# Reading a nanobody interface with a DUF1798 protein

The target is a DUF1798 family protein from Bacillales, possibly a single domain of it. The binding site is mostly helical, mixes charged, small and aromatic side chains, and extends to the amino terminus.

Target sequence: MTLYQQTTALLEVCEGCLTRFFTMREQAAVPDFFTDVKPFADEWQPQVNDWAQAATAWLADHPQKYMHAVQIESAKEGLNQVIVQSFYKETSKKRFTDTVFAARYTLNSLQKLLEVQ

Starting nanobody: EVQLVESGGGLVQTGDSLRLSCAASGSIDRIFYMAWFRQAPGKQRELVARVFNSGLTNYADFAKVRFTISRDTAKQTVYLQMSSLRPEDTAVYYCAVFTGLHTYWGQGTQVTVSS

Nothing here is measured at the bench: every structure and outcome is a computer prediction. Numbering runs sequentially along each chain, not by an antibody scheme. Every swap is made in the binder, on the best design so far, called the template.

## 1. Positions 56 and 58

Would swapping leucine 56 to proline and asparagine 58 to isoleucine, both in CDR2, likely compromise the binder's hold?

Unlikely; the hold is predicted to tighten greatly, and this variant becomes the template. Asn58 meets only target Met1, whereas Ile58 also covers Gln5 and Ala9. Pro56 keeps target Thr8 and trades Ala9 for Glu12. Broader nonpolar packing plausibly helps, though neither swap is tested alone.

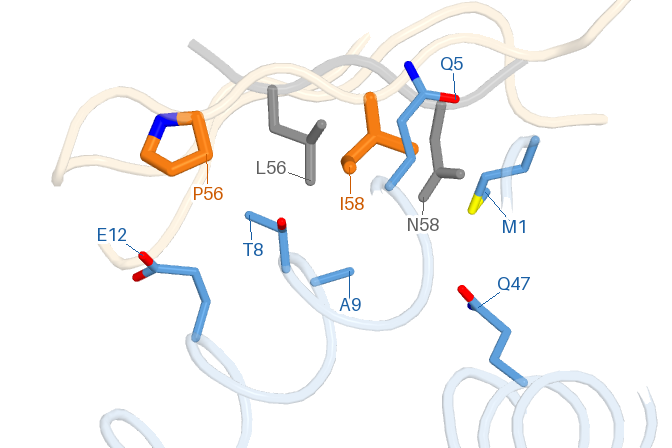
Leucine 56 to proline and asparagine 58 to isoleucine (old side chains gray, new orange), with target Met1, Gln5, Thr8, Ala9 and Glu12 in blue. Each close-up shows one of several predicted models, with close polar atoms joined by dashes; only those that persist from model to model count as bonds in the text.

## 2. Position 32

In which direction does swapping phenylalanine 32 to leucine, in CDR1, shift affinity?

Downward; predicted affinity drops steeply. Phe32 lies against target Glu12 and Gly16, while Leu32 keeps Gly16 but exchanges Glu12 for Phe40. Binder Leu101 also leaves target Asp36 and Phe87, and new contacts elsewhere do not compensate. In this template, the larger ring may better fill the space over the target's glycine.

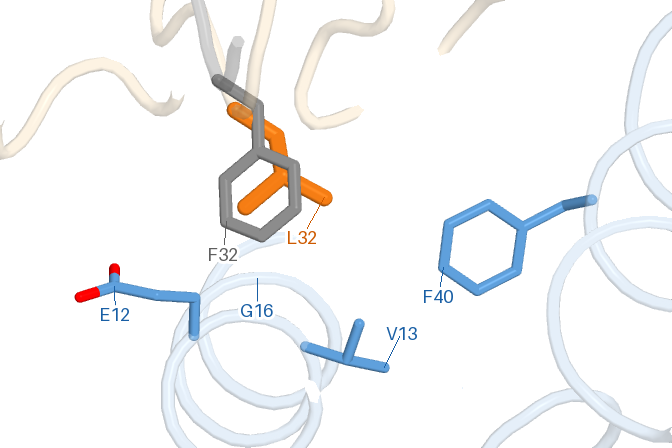
Phenylalanine 32 to leucine, with target Glu12, Val13, Gly16 and Phe40.

## 3. Positions 32 and 56

True or false: swapping phenylalanine 32 to leucine and proline 56 to valine would boost affinity.

False; computed affinity falls sharply. Leu32 retains only target Gly16 and Val56 only target Thr8, so both let go of Glu12. Since the leucine swap is costly by itself, valine's share is unclear.

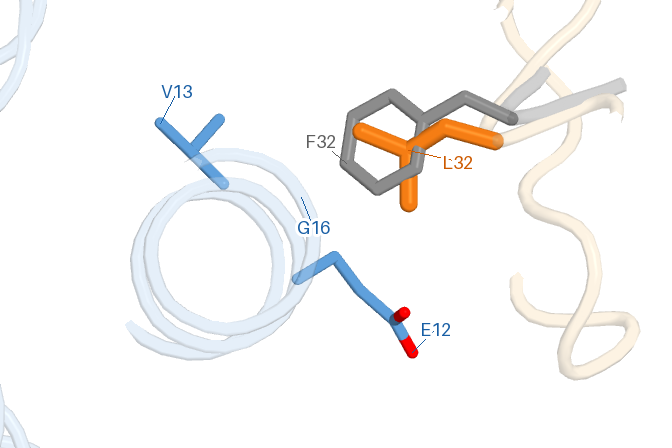
Phenylalanine 32 to leucine, with target Glu12, Val13 and Gly16.

## 4. Positions 28, 32, 53 and 100

What happens to binding on swapping isoleucine 28 to leucine, phenylalanine 32 to leucine, asparagine 53 to aspartate and glycine 100 to leucine?

Modelled binding improves, and all four swaps enter the template. In CDR3, Gly100 offers just a backbone hydrogen bond to target Arg20; Leu100 preserves it and rests against Gly16, Thr19 and Arg20. Binder residue 32 moves from target Glu12 and Gly16 to Phe40, while residues 28 and 53 make no lasting contact before or after. Leu100 may cover surface that Phe32 vacates, which would explain why Leu32 is now tolerated.

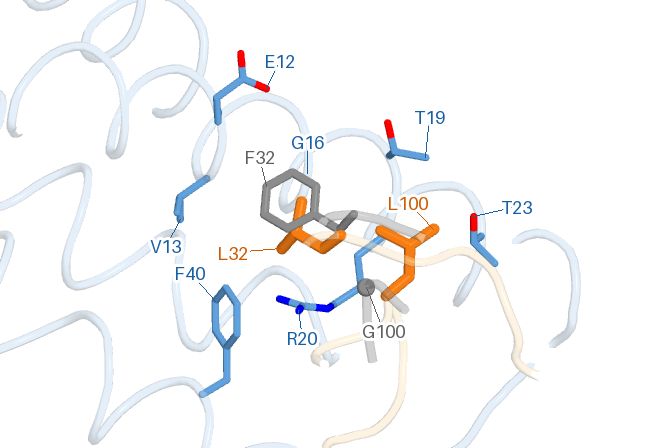
Glycine 100 to leucine and phenylalanine 32 to leucine, with target Glu12, Gly16, Thr19, Arg20 and Phe40.

## 5. Positions 52 and 101

Would swapping phenylalanine 52 to leucine and leucine 101 to isoleucine likely loosen the binder's grip?

Yes, the predicted loss is large. Phe52, in CDR2, spans target Ala9, Glu12, Val13 and Trp44, and Leu52 no longer reaches Val13. Ile101, in CDR3, keeps target Met24 and adds Thr23. Poorer filling at 52 is a reasonable suspect, but the swaps are not separated.

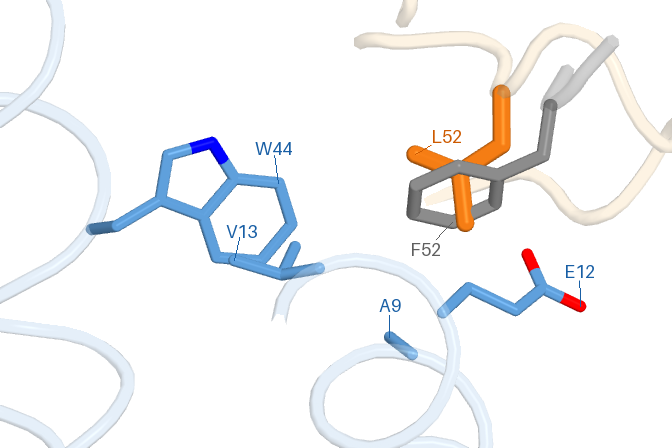
Phenylalanine 52 to leucine, with target Ala9, Glu12, Val13 and Trp44.

## 6. Position 102

Which way does affinity move on swapping histidine 102 to phenylalanine, in CDR3?

Downward; it is expected to fall a long way. His102 forms a hydrogen bond with target Asp36. Phe102 still touches that aspartate but cannot supply the bond, probably leaving the carboxylate without a polar partner.

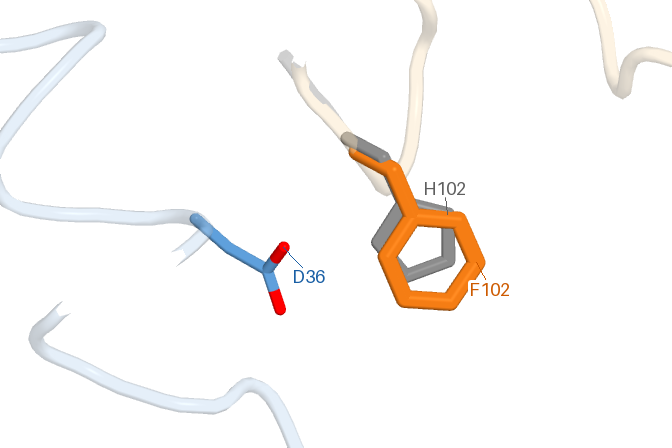
Histidine 102 to phenylalanine, with target Asp36.

## 7. Position 30

True or false: swapping arginine 30 to alanine, in CDR1, would raise affinity.

False; predicted affinity is far lower, and the variant cannot be placed reliably on the target. Arg30 only grazes target Thr19, so its contacts do not explain the result.

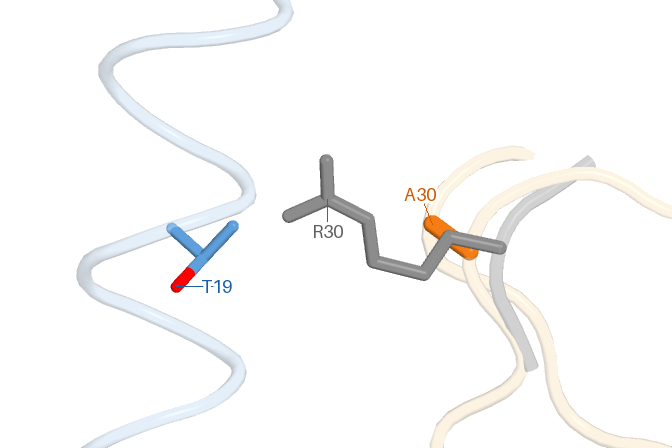
Arginine 30 to alanine, overlaid on the template's pose, with target Thr19.

## 8. Positions 33 and 56

What does swapping tyrosine 33 to phenylalanine and proline 56 to alanine do to binding?

It severely impairs modelled binding, leaving no dependable arrangement. In the template, CDR1's Tyr33 both leans on and hydrogen-bonds to target Trp44, while Pro56 meets target Thr8 and Glu12. Phenylalanine lacks the hydroxyl, and alanine lacks proline's constraining ring; either loss could matter.

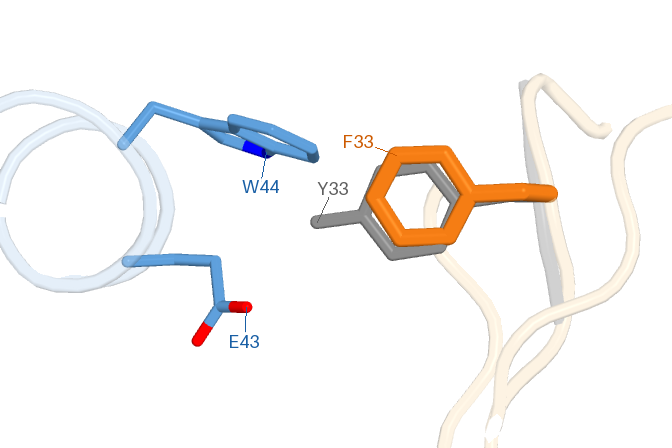
Tyrosine 33 to phenylalanine, overlaid on the template's pose, with target Glu43 and Trp44.

## 9. Position 52

Is swapping phenylalanine 52 to glutamine likely to compromise the hold?

Yes; the predicted hold is much weaker, and the binder's placement becomes uncertain. A flexible polar amide seems a poor substitute for a ring seated among target Ala9, Glu12, Val13 and Trp44. The earlier leucine variant also fits a preference for aromatic bulk here.

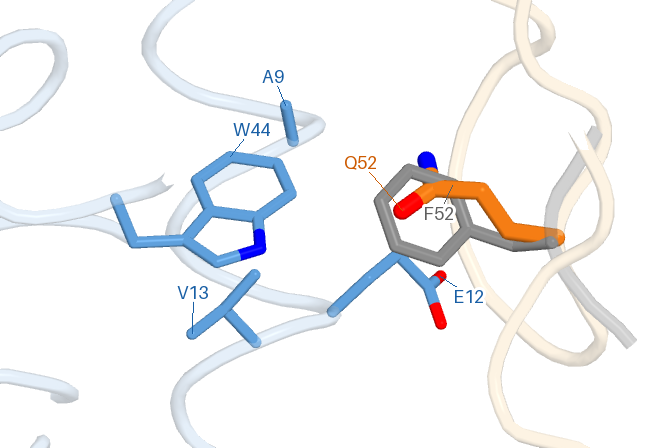
Phenylalanine 52 to glutamine, overlaid on the template's pose, with target Ala9, Glu12, Val13 and Trp44.

## 10. Position 32

In which direction does swapping leucine 32 to arginine push affinity?

Downward, by a wide computed margin. Leu32 sits against target Phe40, whereas Arg32 merely brushes Glu12, Glu15 and Gly16. Despite those acidic neighbours, no salt bridge appears, so the swap seems to surrender nonpolar packing for little return.

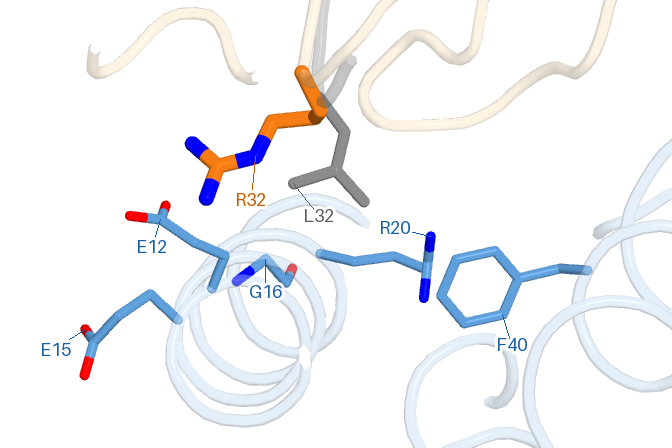
Leucine 32 to arginine, with target Glu12, Glu15, Gly16, Arg20 and Phe40.

## 11. Position 98

True or false: swapping phenylalanine 98 to leucine, in CDR3, would boost affinity.

True; predicted affinity goes up, and Leu98 joins the template. Phe98 touches target Phe40 and Glu43, while Leu98 keeps only Phe40. Binder Leu32 shifts from target Phe40 to Gly16, and binder Leu101 gains target Phe87. The smaller side chain may let neighbouring loops settle more comfortably.

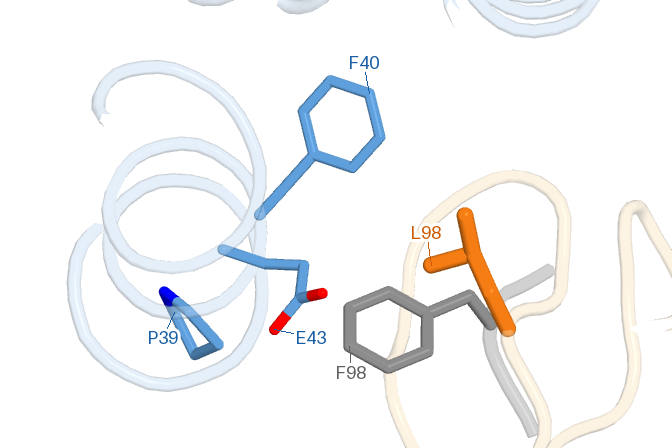
Phenylalanine 98 to leucine, with target Pro39, Phe40 and Glu43.

## 12. Positions 32 and 33

How does swapping leucine 32 to proline and tyrosine 33 to phenylalanine affect binding?

It greatly weakens predicted binding, and no trustworthy complex emerges. Proline may distort CDR1 where Leu32 meets target Gly16, and Phe33 cannot make tyrosine's hydrogen bond to target Trp44. Both variants carrying Phe33 fare badly, but neither isolates it.

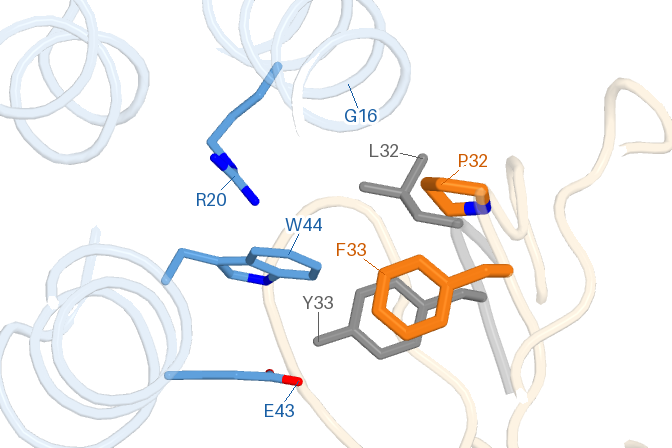
Tyrosine 33 to phenylalanine and leucine 32 to proline, with target Gly16, Arg20, Glu43 and Trp44.

## 13. Positions 54 and 58

Would swapping serine 54 to asparagine and isoleucine 58 to glutamine likely weaken the hold?

Yes, the modelled hold suffers heavily, with the new contacts left uncertain. Ser54 hydrogen-bonds to target Glu12, and Ile58 covers target Met1, Gln5 and Ala9. Asparagine may be too long for the first role, or glutamine too polar for the second.

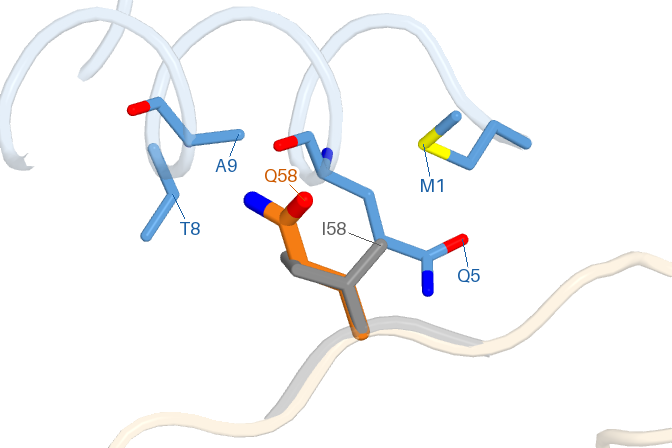
Isoleucine 58 to glutamine, overlaid on the template's pose, with target Met1, Gln5, Thr8 and Ala9.

## 14. Position 59

Which way does swapping tyrosine 59 to proline, in CDR2, shift affinity?

Downward; predicted affinity plunges, and the docking is unreliable. Tyr59 only skims target Met1 and Gln5, so the cause may lie within the binder: proline removes a backbone hydrogen-bond donor and could disturb the strand carrying Ile58.

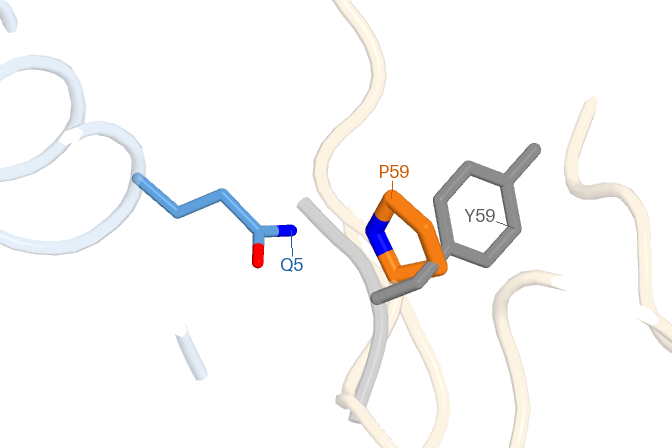
Tyrosine 59 to proline, with target Gln5.

## 15. Positions 32, 58, 98 and 100

True or false: swapping leucine 32 to phenylalanine, isoleucine 58 to asparagine, leucine 98 to phenylalanine and leucine 100 to glycine would increase affinity.

False; restoring these starting residues lowers computed affinity markedly. Phe32 regains target Glu12 and Phe98 keeps target Phe40, but Asn58 loses target Gln5 and Ala9. Gly100 retains the backbone bond while giving up packing against target Thr19, Arg20 and Thr23. The binder shifts, and its Tyr33 parts from target Trp44. The result is consistent with Ile58 and Leu100 acting as anchors, without singling out either.

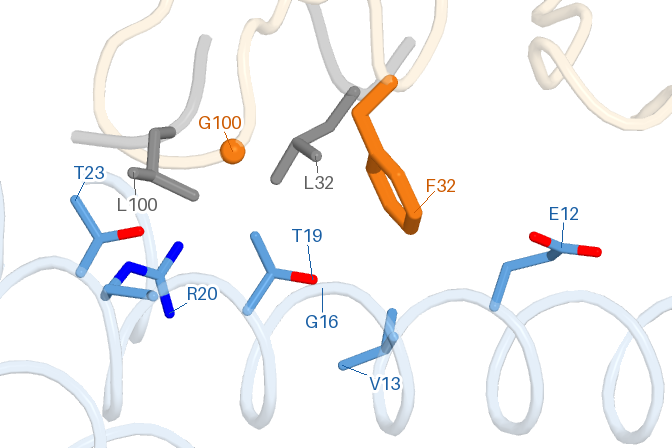
Leucine 100 to glycine and leucine 32 to phenylalanine, with target Glu12, Gly16, Thr19, Arg20 and Thr23.

## 16. Positions 52, 59, 98 and 100

What does swapping phenylalanine 52 to leucine, tyrosine 59 to threonine, leucine 98 to methionine and leucine 100 to asparagine do to binding?

It badly impairs predicted binding, and the binder finds no convincing position. The variant removes the ring beside target Trp44 and puts a polar group where Leu100 lies along target Thr19, Arg20 and Thr23. Either could hurt, as could altering Leu98's contact with target Phe40 or the binder's peripheral Tyr59.

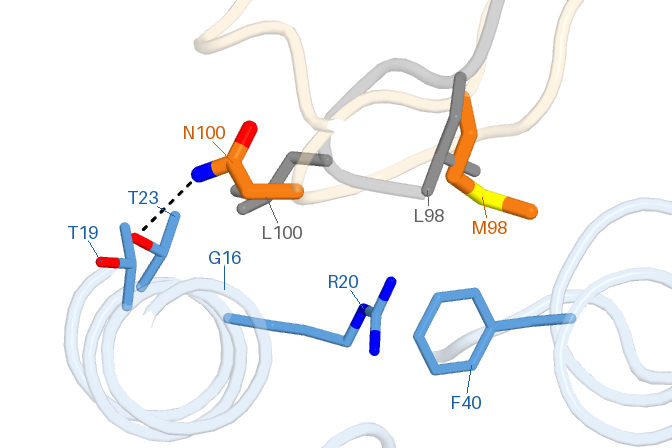
Leucine 100 to asparagine and leucine 98 to methionine, with target Gly16, Thr19, Arg20, Thr23 and Phe40.

## What this target wants

The best design is variant 11, which carries forward the swaps of variants 1 and 4. Its interface is modelled with confidence, and it is predicted to bind far better than the start.

Final sequence: EVQLVESGGGLVQTGDSLRLSCAASGSLDRILYMAWFRQAPGKQRELVARVFDSGPTIYADFAKVRFTISRDTAKQTVYLQMSSLRPEDTAVYYCAVLTLLHTYWGQGTQVTVSS

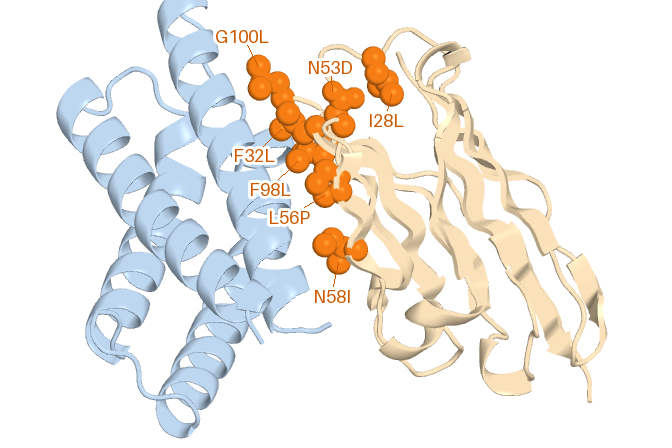
The final complex, with the target pale blue, the binder pale orange and side chains that differ from the start as orange spheres.

The predictions favor nonpolar coverage of the target's helices. In CDR2, that means an aromatic Phe52 against target Ala9, Glu12 and Trp44, with Pro56 and Ile58 extending toward the target's amino terminus. In CDR3, it means leucines: Leu98 on target Phe40, Leu100 along Thr19, Arg20 and Thr23, and Leu101 by Met24 and Phe87. At binder position 32, leucine is accepted only in the combination that includes Leu100; before that, phenylalanine does much better.

The favored design also keeps polar partners: binder Tyr33 for target Trp44, Ser54 for Glu12, and His102 for the stretch at Thr35 and Asp36. Binder Arg50 forms a salt bridge with target Glu43, though no variant tests it.

The predictions argue against glutamine at binder position 52, arginine at 32, phenylalanine at 102, proline at 59 and alanine at 30. The last two suggest that a residue with little target contact is not necessarily free to change.